Target, a bacterial DUF6876 domain-containing protein: MIDKIKLQAELKHFTGSEQIFYNPLFPKFRYTEGIKFLAQETHCYWLLDFIFINQHCEEIRNTPFQVWKLKVAQDHTATLSVEDGNCNEVKLFKIDYTDFPLEQFDLWFIEGTLILPSEY

Starting nanobody, numbered sequentially along the chain: EVQLLESGGGLVQPGGSLRLSCAASGFTFRTYFESWVRQAPGKGPEWVSGIFIDVNYTYYADSVKGRFTISRDNSKNTLYLQMNSLRAEDTAVYYCAKLVYWYSTESEKLYRGQGTLVTVSS

Structure prediction before any mutation:
Amino acid sequence: MIDKIKLQAELKHFTGSEQIFYNPLFPKFRYTEGIKFLAQETHCYWLLDFIFINQHCEEIRNTPFQVWKLKVAQDHTATLSVEDGNCNEVKLFKIDYTDFPLEQFDLWFIEGTLILPSEY
Amino acid sequence: EVQLLESGGGLVQPGGSLRLSCAASGFTFRTYFESWVRQAPGKGPEWVSGIFIDVNYTYYADSVKGRFTISRDNSKNTLYLQMNSLRAEDTAVYYCAKLVYWYSTESEKLYRGQGTLVTVSS
């Protein structure tokens, strides 16, 4: 598993993105170089795709600025919540298992693009 | 060798029902998202329904909500789509599509079968 301190330090270097990527199963949505780096290093493509599919949920779809918060417990269970830009919880999901290496992590979804907060 | 084989398509009148199946073989890695995609003649692909395996969350496109039901038989490694109240606009080739993480290339991979034709016509 990747060193947490090294991972967090490397993630902070992503302050913008020159390339934009997408999954052909979800052709309307995009993600940045920082998100791609995260997904490769932590094996969390499932999280990207989970966020994308949940745009079919009306409450989530109607939230133009989304803050997705992953919280991972010591037993590897997790919660994933989506909030609007005013810290109001829109929806909460229970995740039965994840090996995601950080105890807390935020991703932002803005107008169809998933980004790291540092890339805003 | 990974293989996805769809079956259960055919000709049905409006208001009718069909059940599609997708049998999977050759998977030595874990799928995390399984779905149905359809392509009508002359149109681009349209996502229909999906299921996240680990958390059993199911999702439907607005055009099929209330009429279609996705399910899985884990013992047979088979994905299903129950289609009720079929309409002419549901006419398409239906594909099952599965997402896996491929550690050797550190990438997600999309696998899709060859499809099964559903024709809804009076």
């Amino acid at each position: 598993m990747i060193d947490k301190i090294k991972l967090q330090a490397e993630l902070k270097h992503f302050t913008g993105s020159e390339q934009i990527f997408y999954n052909p199963l979800f052709p309307k949505f995009r993600y940045t170089e920082g998100i791609k780096f995260l997904a490769q290093e932590t094996h969390c493509y499932w999280l990207l795709d989970f966020i994308f599919i949940n745009q079919h949920c009306e409450e989530i779809r109607n939230t133009p600025f989304q803050v997705w918060k992953l919280k991972v417990a010591q037993d590897h269970t997790a919660t994933l919540s989506v909030e609007d830009g005013n810290c109001n919880e829109v929806k909460l999901f229970k995740i039965d298992y994840t090996d995601f290496p950080l105890e807390q992590f935020d991703l932002w979804f803005i107008e169809g693009t998933l980004i790291l907060p540092s890339e805003y | 060798e990974v293989q996805l084989l769809e079956s259960g398509g055919g000709l049905v009148q409006p208001g009718g029902s069909l059940r599609l199946s997708c049998a999977a073989s050759g998977f030595t890695f874990r799928t995390y998202f399984e779905s149905w995609v359809r392509q009508a003649p002359g149109k681009g692909p349209e996502w229909v329904s999906g299921i996240f395996i680990d958390v059993n969350y199911t999702y439907y496109a607005d055009s099929v909500k209330g009429r279609f039901t996705i399910s899985r038989d884990n013992s047979k490694n088979t994905l299903y789509l129950q289609m009720n109240s079929l309409r002419a606009e549901d006419t398409a080739v239906y594909y099952c599509a599965k997402l896996v993480y491929w550690y050797s290339t550190e990438s997600e991979k999309l696998y899709r079968g060859q499809g099964t034709l559903v024709t809804v016509s009076s």

All structures and outcomes described here were computed, and none was measured in an experiment.

## Mutant 1: positions 33 and 108

The binder was changed from F to Y at position 33 in CDR1 and E to L at position 108 in CDR3. F33 had rested against target L25, F26 and I53, while E108 had hydrogen-bonded to target N23 and touched Y45.

The pair was predicted to weaken binding greatly, and the starting design remained the parent. No reliable complex emerged. A hydroxyl in a nonpolar patch or a lost hydrogen bond could have been responsible.

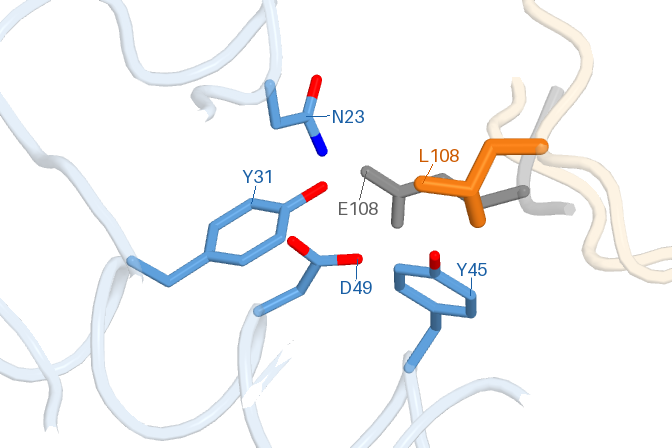
E to L at binder position 108, overlaid on the parent's pose near target N23, Y45 and D49, with the old side chain gray, the new one orange and target residues blue. Only one of the repeated predictions is pictured each time, with dashes for its possible hydrogen bonds; some don't hold up in repeat predictions, and the text doesn't count them.

## Mutant 2: positions 35 and 59

This mutant combined S to W at position 35 in CDR1 with Y to L at position 59 in CDR2. S35 had grazed target L25, and Y59 had contacted target I53 and hydrogen-bonded to N54.

The calculation strongly disfavored the mutant and could not place it with confidence. Tryptophan may have overfilled the space left by serine, and leucine lacked tyrosine's hydroxyl.

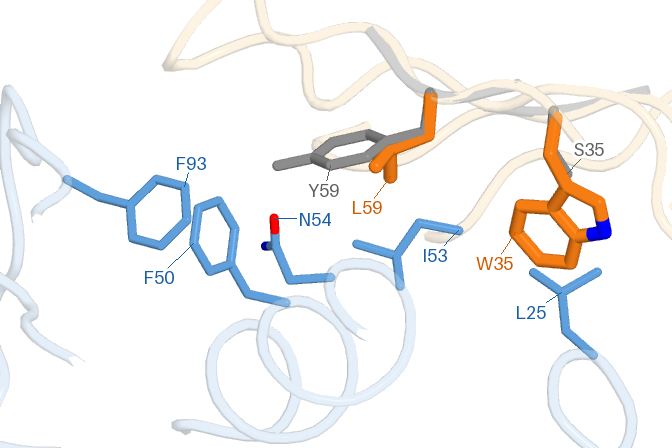
Y to L at binder position 59 and S to W at 35, overlaid on the parent's pose near target L25, I53 and N54.

## Mutant 3: positions 32 and 110

Next came Y to L at position 32 in CDR1 and L to S at position 110 in CDR3. Y32 had lain against target W46 and hydrogen-bonded to D49, while L110 had touched target L25.

These substitutions were predicted to strengthen binding, and the mutant became the parent. L32 only brushed target Y45, and S110 still met target L25. Binder W47, V55 and A97 gained contacts with target F26, W46 and L25, respectively, although binder F33 and Y57 lost some of theirs. Smaller side chains may have let neighboring nonpolar surfaces settle together.

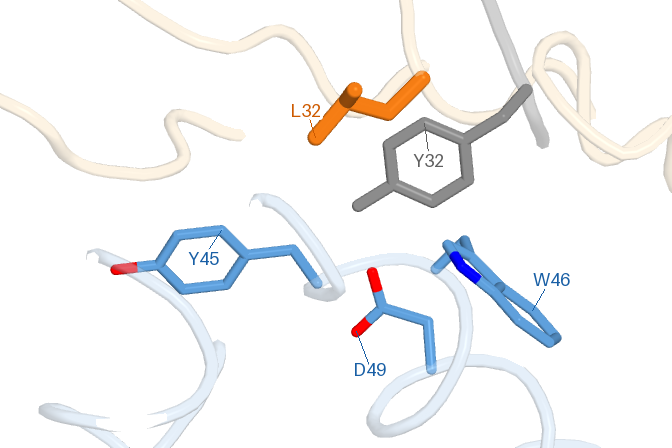
Y to L at binder position 32, beside target Y45, W46 and D49.

## Mutant 4: positions 55 and 107

The substitutions were V to I at position 55 in CDR2 and S to G at position 107 in CDR3. V55 had contacted target W46 and I95, whereas S107 had scarcely reached target Y45.

Favored by the calculation, this mutant became the parent. I55 added target F50 to its contacts, and the backbone of binder E106 hydrogen-bonded to target Y45. Isoleucine's extra carbon plausibly filled hydrophobic space, though glycine's flexibility may also have helped.

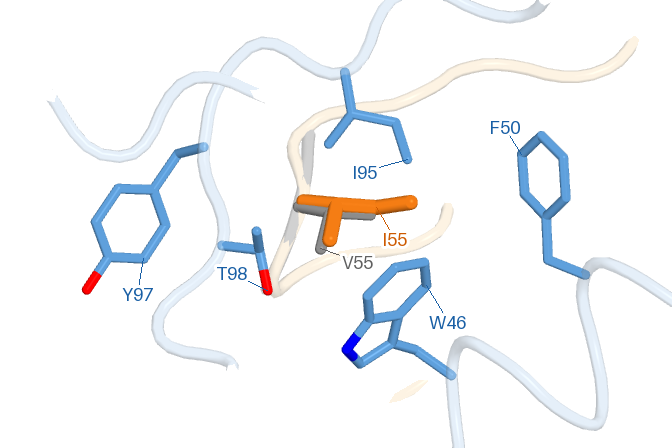
V to I at binder position 55, among target W46, F50 and I95.

## Mutant 5: positions 33, 54 and 57

F to Y at position 33 was joined by two CDR2 substitutions, D to G at position 54 and Y to F at position 57. F33 had touched target I53, D54 had skimmed target Y97, and Y57 had leaned on target F50.

Binding was predicted to weaken sharply, and the binder's placement was uncertain. Tyrosine at position 33, shared with mutant 1, was a suspect but was never tested alone.

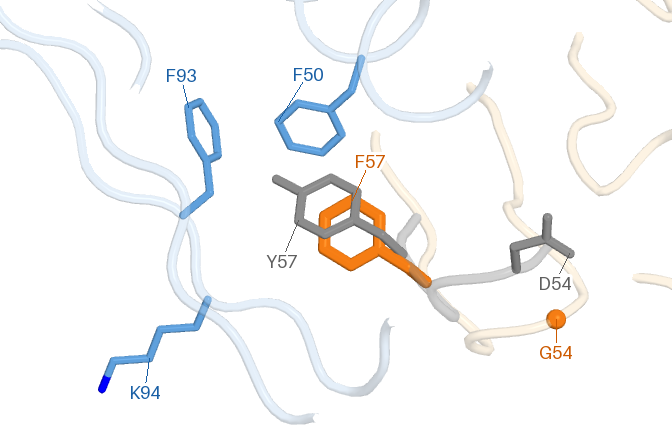
Y to F at binder position 57 and D to G at 54, overlaid on the parent's pose near target F50, F93 and K94.

## Mutant 6: positions 59 and 106

Here Y to F at position 59 accompanied E to L at position 106 in CDR3. Y59 had contacted target I53, and the E106 backbone had hydrogen-bonded to target Q40 and Y45.

The calculation heavily disfavored the pair and gave no dependable structure. Both substitutions removed polar groups, but the parent's contacts did not readily explain so large a loss.

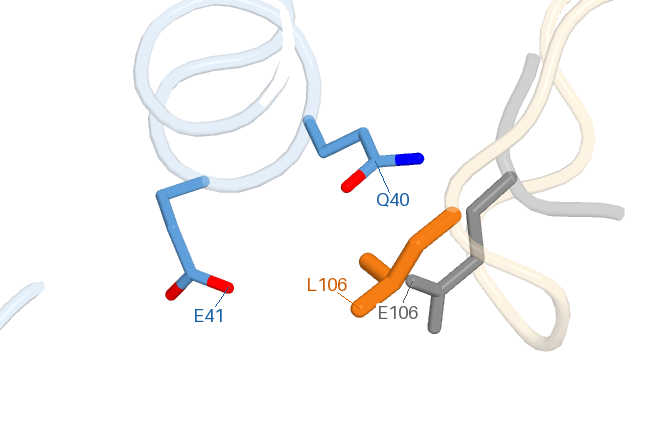
E to L at binder position 106, beside target Q40 and E41.

## Mutant 7: positions 105 and 106

CDR3 received T to R at position 105 and E to R at position 106. T105 had lightly touched target Q40, against which E106 had rested.

The arginines were predicted to weaken binding. Yet R106 kept hydrogen bonds to target Q40 and Y45 and formed a salt bridge with E41, while R105 stayed peripheral. These contacts did not explain the outcome.

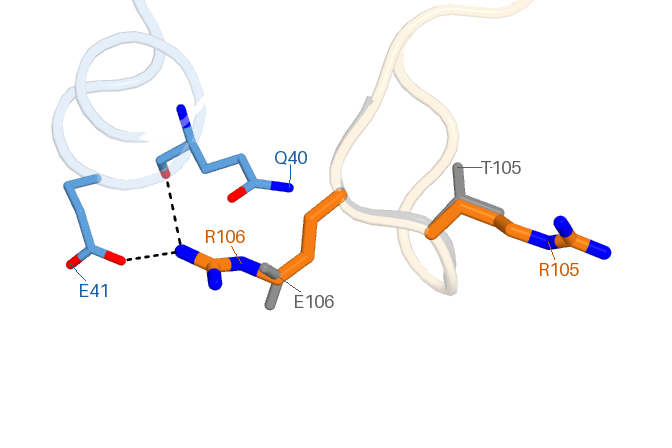
E to R at binder position 106 and T to R at 105, beside target Q40 and E41.

## Mutant 8: positions 52 and 57

In CDR2, F to M at position 52 was paired with Y to I at position 57. F52 had covered target D49, F50 and I53, and Y57 had also met target F50.

A large predicted weakening of binding followed, with no trustworthy pose. The target helix may have been better covered by flat rings than by flexible or branched chains.

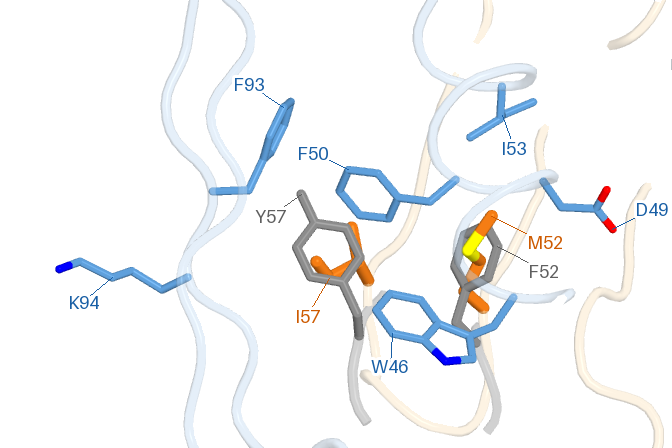
F to M at binder position 52 and Y to I at 57, near target D49, F50 and I53.

## Mutant 9: positions 55, 99 and 101

This mutant carried I to W at position 55 and, in CDR3, L to V at position 99 and Y to M at position 101. I55 had nestled among target W46, F50 and I95. L99 had touched target N23, L25 and D49, and Y101 had met target Y45.

The calculation strongly disfavored the combination and settled on no clear arrangement. Tryptophan was possibly too bulky, while the other substitutions may have left gaps.

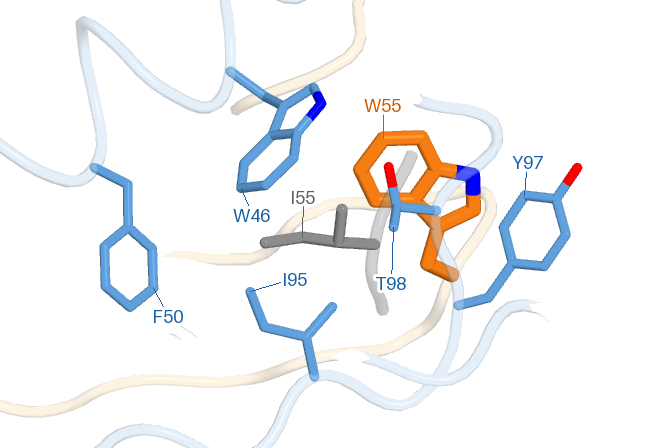
I to W at binder position 55, overlaid on the parent's pose among target W46, F50 and I95.

## Mutant 10: positions 106 and 108

E to L at position 106 returned, now with E to Y at position 108. E106 had lain against target Q40, and E108 had hydrogen-bonded to target N23.

The mutant was predicted to bind far more weakly, and its pose was unresolved. As in mutants 1 and 6, a less polar residue had replaced glutamate, suggesting that this stretch of CDR3 suited polar side chains.

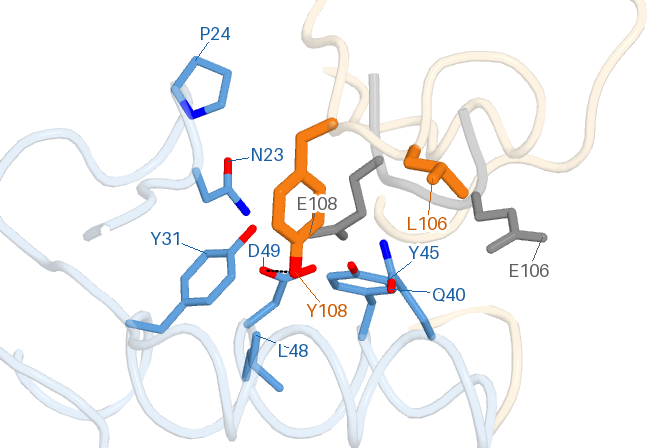
E to Y at binder position 108 and E to L at 106, near target N23, Q40 and Y45.

## Mutant 11: positions 55, 99 and 108

The substitutions were I to Y at position 55, L to H at position 99 and E to R at position 108. I55 had contacted target W46, F50 and I95, and L99 target N23, L25 and D49. E108 had sat near the like charge of target D49.

The calculation disfavored this set by a wide margin. In a shifted pose, R108 formed a salt bridge with target D49, but Y55 lost target W46 and F50, and H99 retained only target L25. Lost packing probably outweighed the charge pairing.

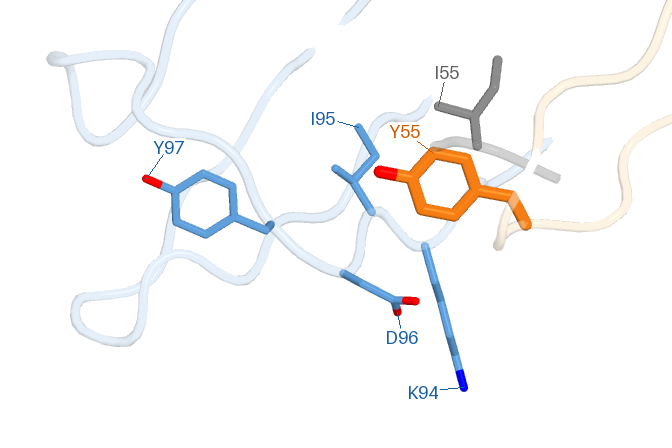
I to Y at binder position 55, with the parent overlaid on the new pose near target I95 and D96.

## Mutant 12: positions 55, 101 and 108

I to L at position 55 came with Y to L at position 101 and E to K at position 108. I55 had occupied the patch around target W46, while Y101 and E108 had both touched target Y45.

Together they were predicted to weaken binding severely, leaving no credible complex. Altered branching, a missing ring or the reversed charge could each have contributed.

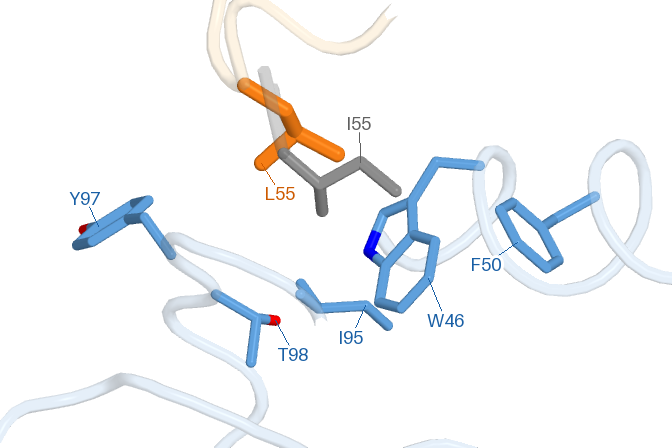
I to L at binder position 55, overlaid on the parent's pose among target W46, F50 and I95.

## Mutant 13: positions 32, 58 and 107

This mutant had L to N at position 32, T to I at position 58 in CDR2 and G to S at position 107. L32 and G107 had only grazed target Y45, and T58 had made no lasting target contact.

The calculation favored the mutant, which became the parent. None of the new residues engaged the target closely. However, binder I55 reached target Y97, and binder Y101 met target W46 and hydrogen-bonded to D49. The benefit was probably indirect, through repositioned loops.

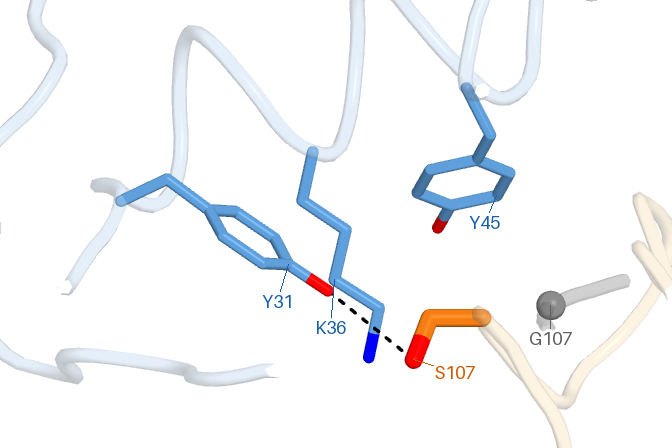
G to S at binder position 107, near target Y31, K36 and Y45.

## Mutant 14: positions 52, 103 and 107

F to I at position 52 was combined with Y to D at position 103 in CDR3 and S to G at position 107. F52 had spanned target W46, D49, F50 and I53. Y103 had contacted target A39, Q40, H43 and Y45, hydrogen-bonding to the H43 backbone, and S107 had brushed target Y45.

The substitutions were predicted to weaken binding. I52 no longer reached target I53, and D103 made no persistent contact. Since G107 had appeared in a favored mutant, the lost rings were the likelier cause.

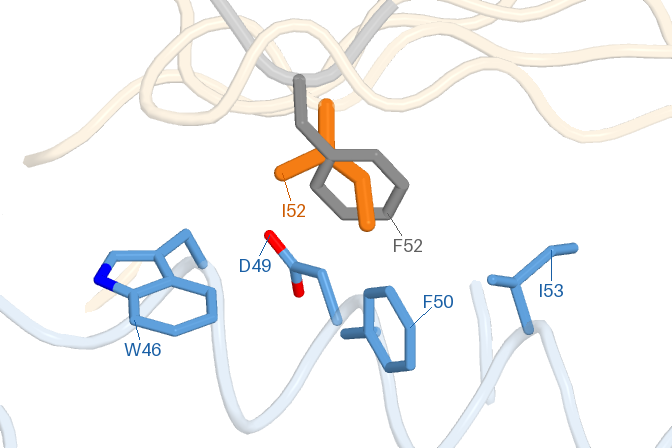
F to I at binder position 52, beside target W46, D49, F50 and I53.

## Mutant 15: positions 54, 57 and 108

The binder received D to N at position 54, Y to R at position 57 and E to M at position 108. D54 had skimmed target Y97, Y57 had rested on target F50, and E108 had hydrogen-bonded to target N23.

This mutant was strongly disfavored by the calculation. N54 touched target W46, and R57 hydrogen-bonded to the backbone of target K94. However, M108 lacked the hydrogen bond to target N23, binder I55 lost target Y97 and T98, and binder A97 lost target L25. These losses may have exceeded the gains.

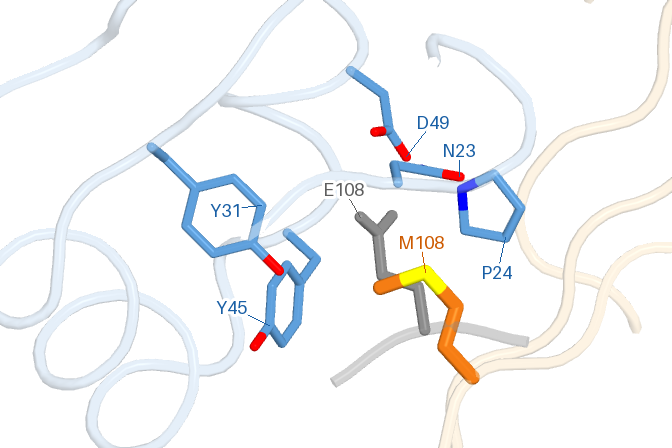
E to M at binder position 108, near target N23, P24 and Y45.

## What the predictions favored

Mutant 13 was the best design and was predicted to bind far more strongly than the start. It carried Y to N at position 32, V to I at 55, T to I at 58 and L to S at 110.

Its sequence was: EVQLLESGGGLVQPGGSLRLSCAASGFTFRTNFESWVRQAPGKGPEWVSGIFIDINYIYYADSVKGRFTISRDNSKNTLYLQMNSLRAEDTAVYYCAKLVYWYSTESEKSYRGQGTLVTVSS

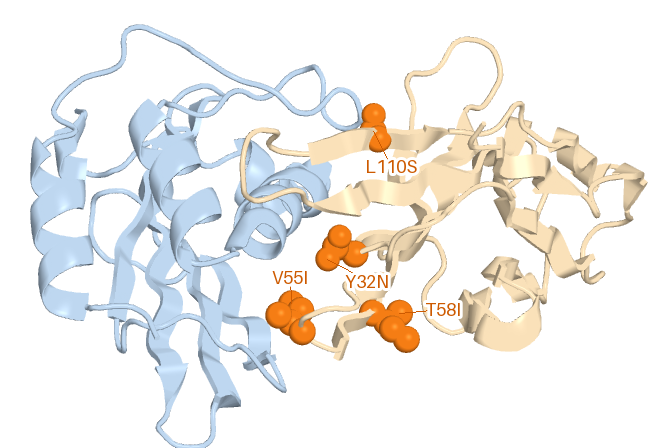
The whole final complex, with the target pale blue, the binder pale orange and side chains that differ from the start as orange spheres.

The predictions favored a largely aromatic binder face, with F33, W47, F52, Y57 and Y59 covering the region around target F50 and I53. Isoleucine at binder position 55 suited the patch formed by target W46, F50 and I95, while binder A97, L99 and a small S110 met target L25. In CDR3, tyrosines at 101 and 103 combined packing with hydrogen bonds, and E108 bonded to target N23 despite the acidic target D49 nearby.

Mutants that replaced binder F33, F52, I55, Y57, Y59, Y101, Y103, E106 or E108 were all disfavored, even those that gained a salt bridge. Because substitutions always came in groups, each single-position preference remained an inference. Overall, the predictions favored keeping these rings and polar contacts, and avoiding bulky aromatics at position 55 or charge pairs bought at the cost of packing.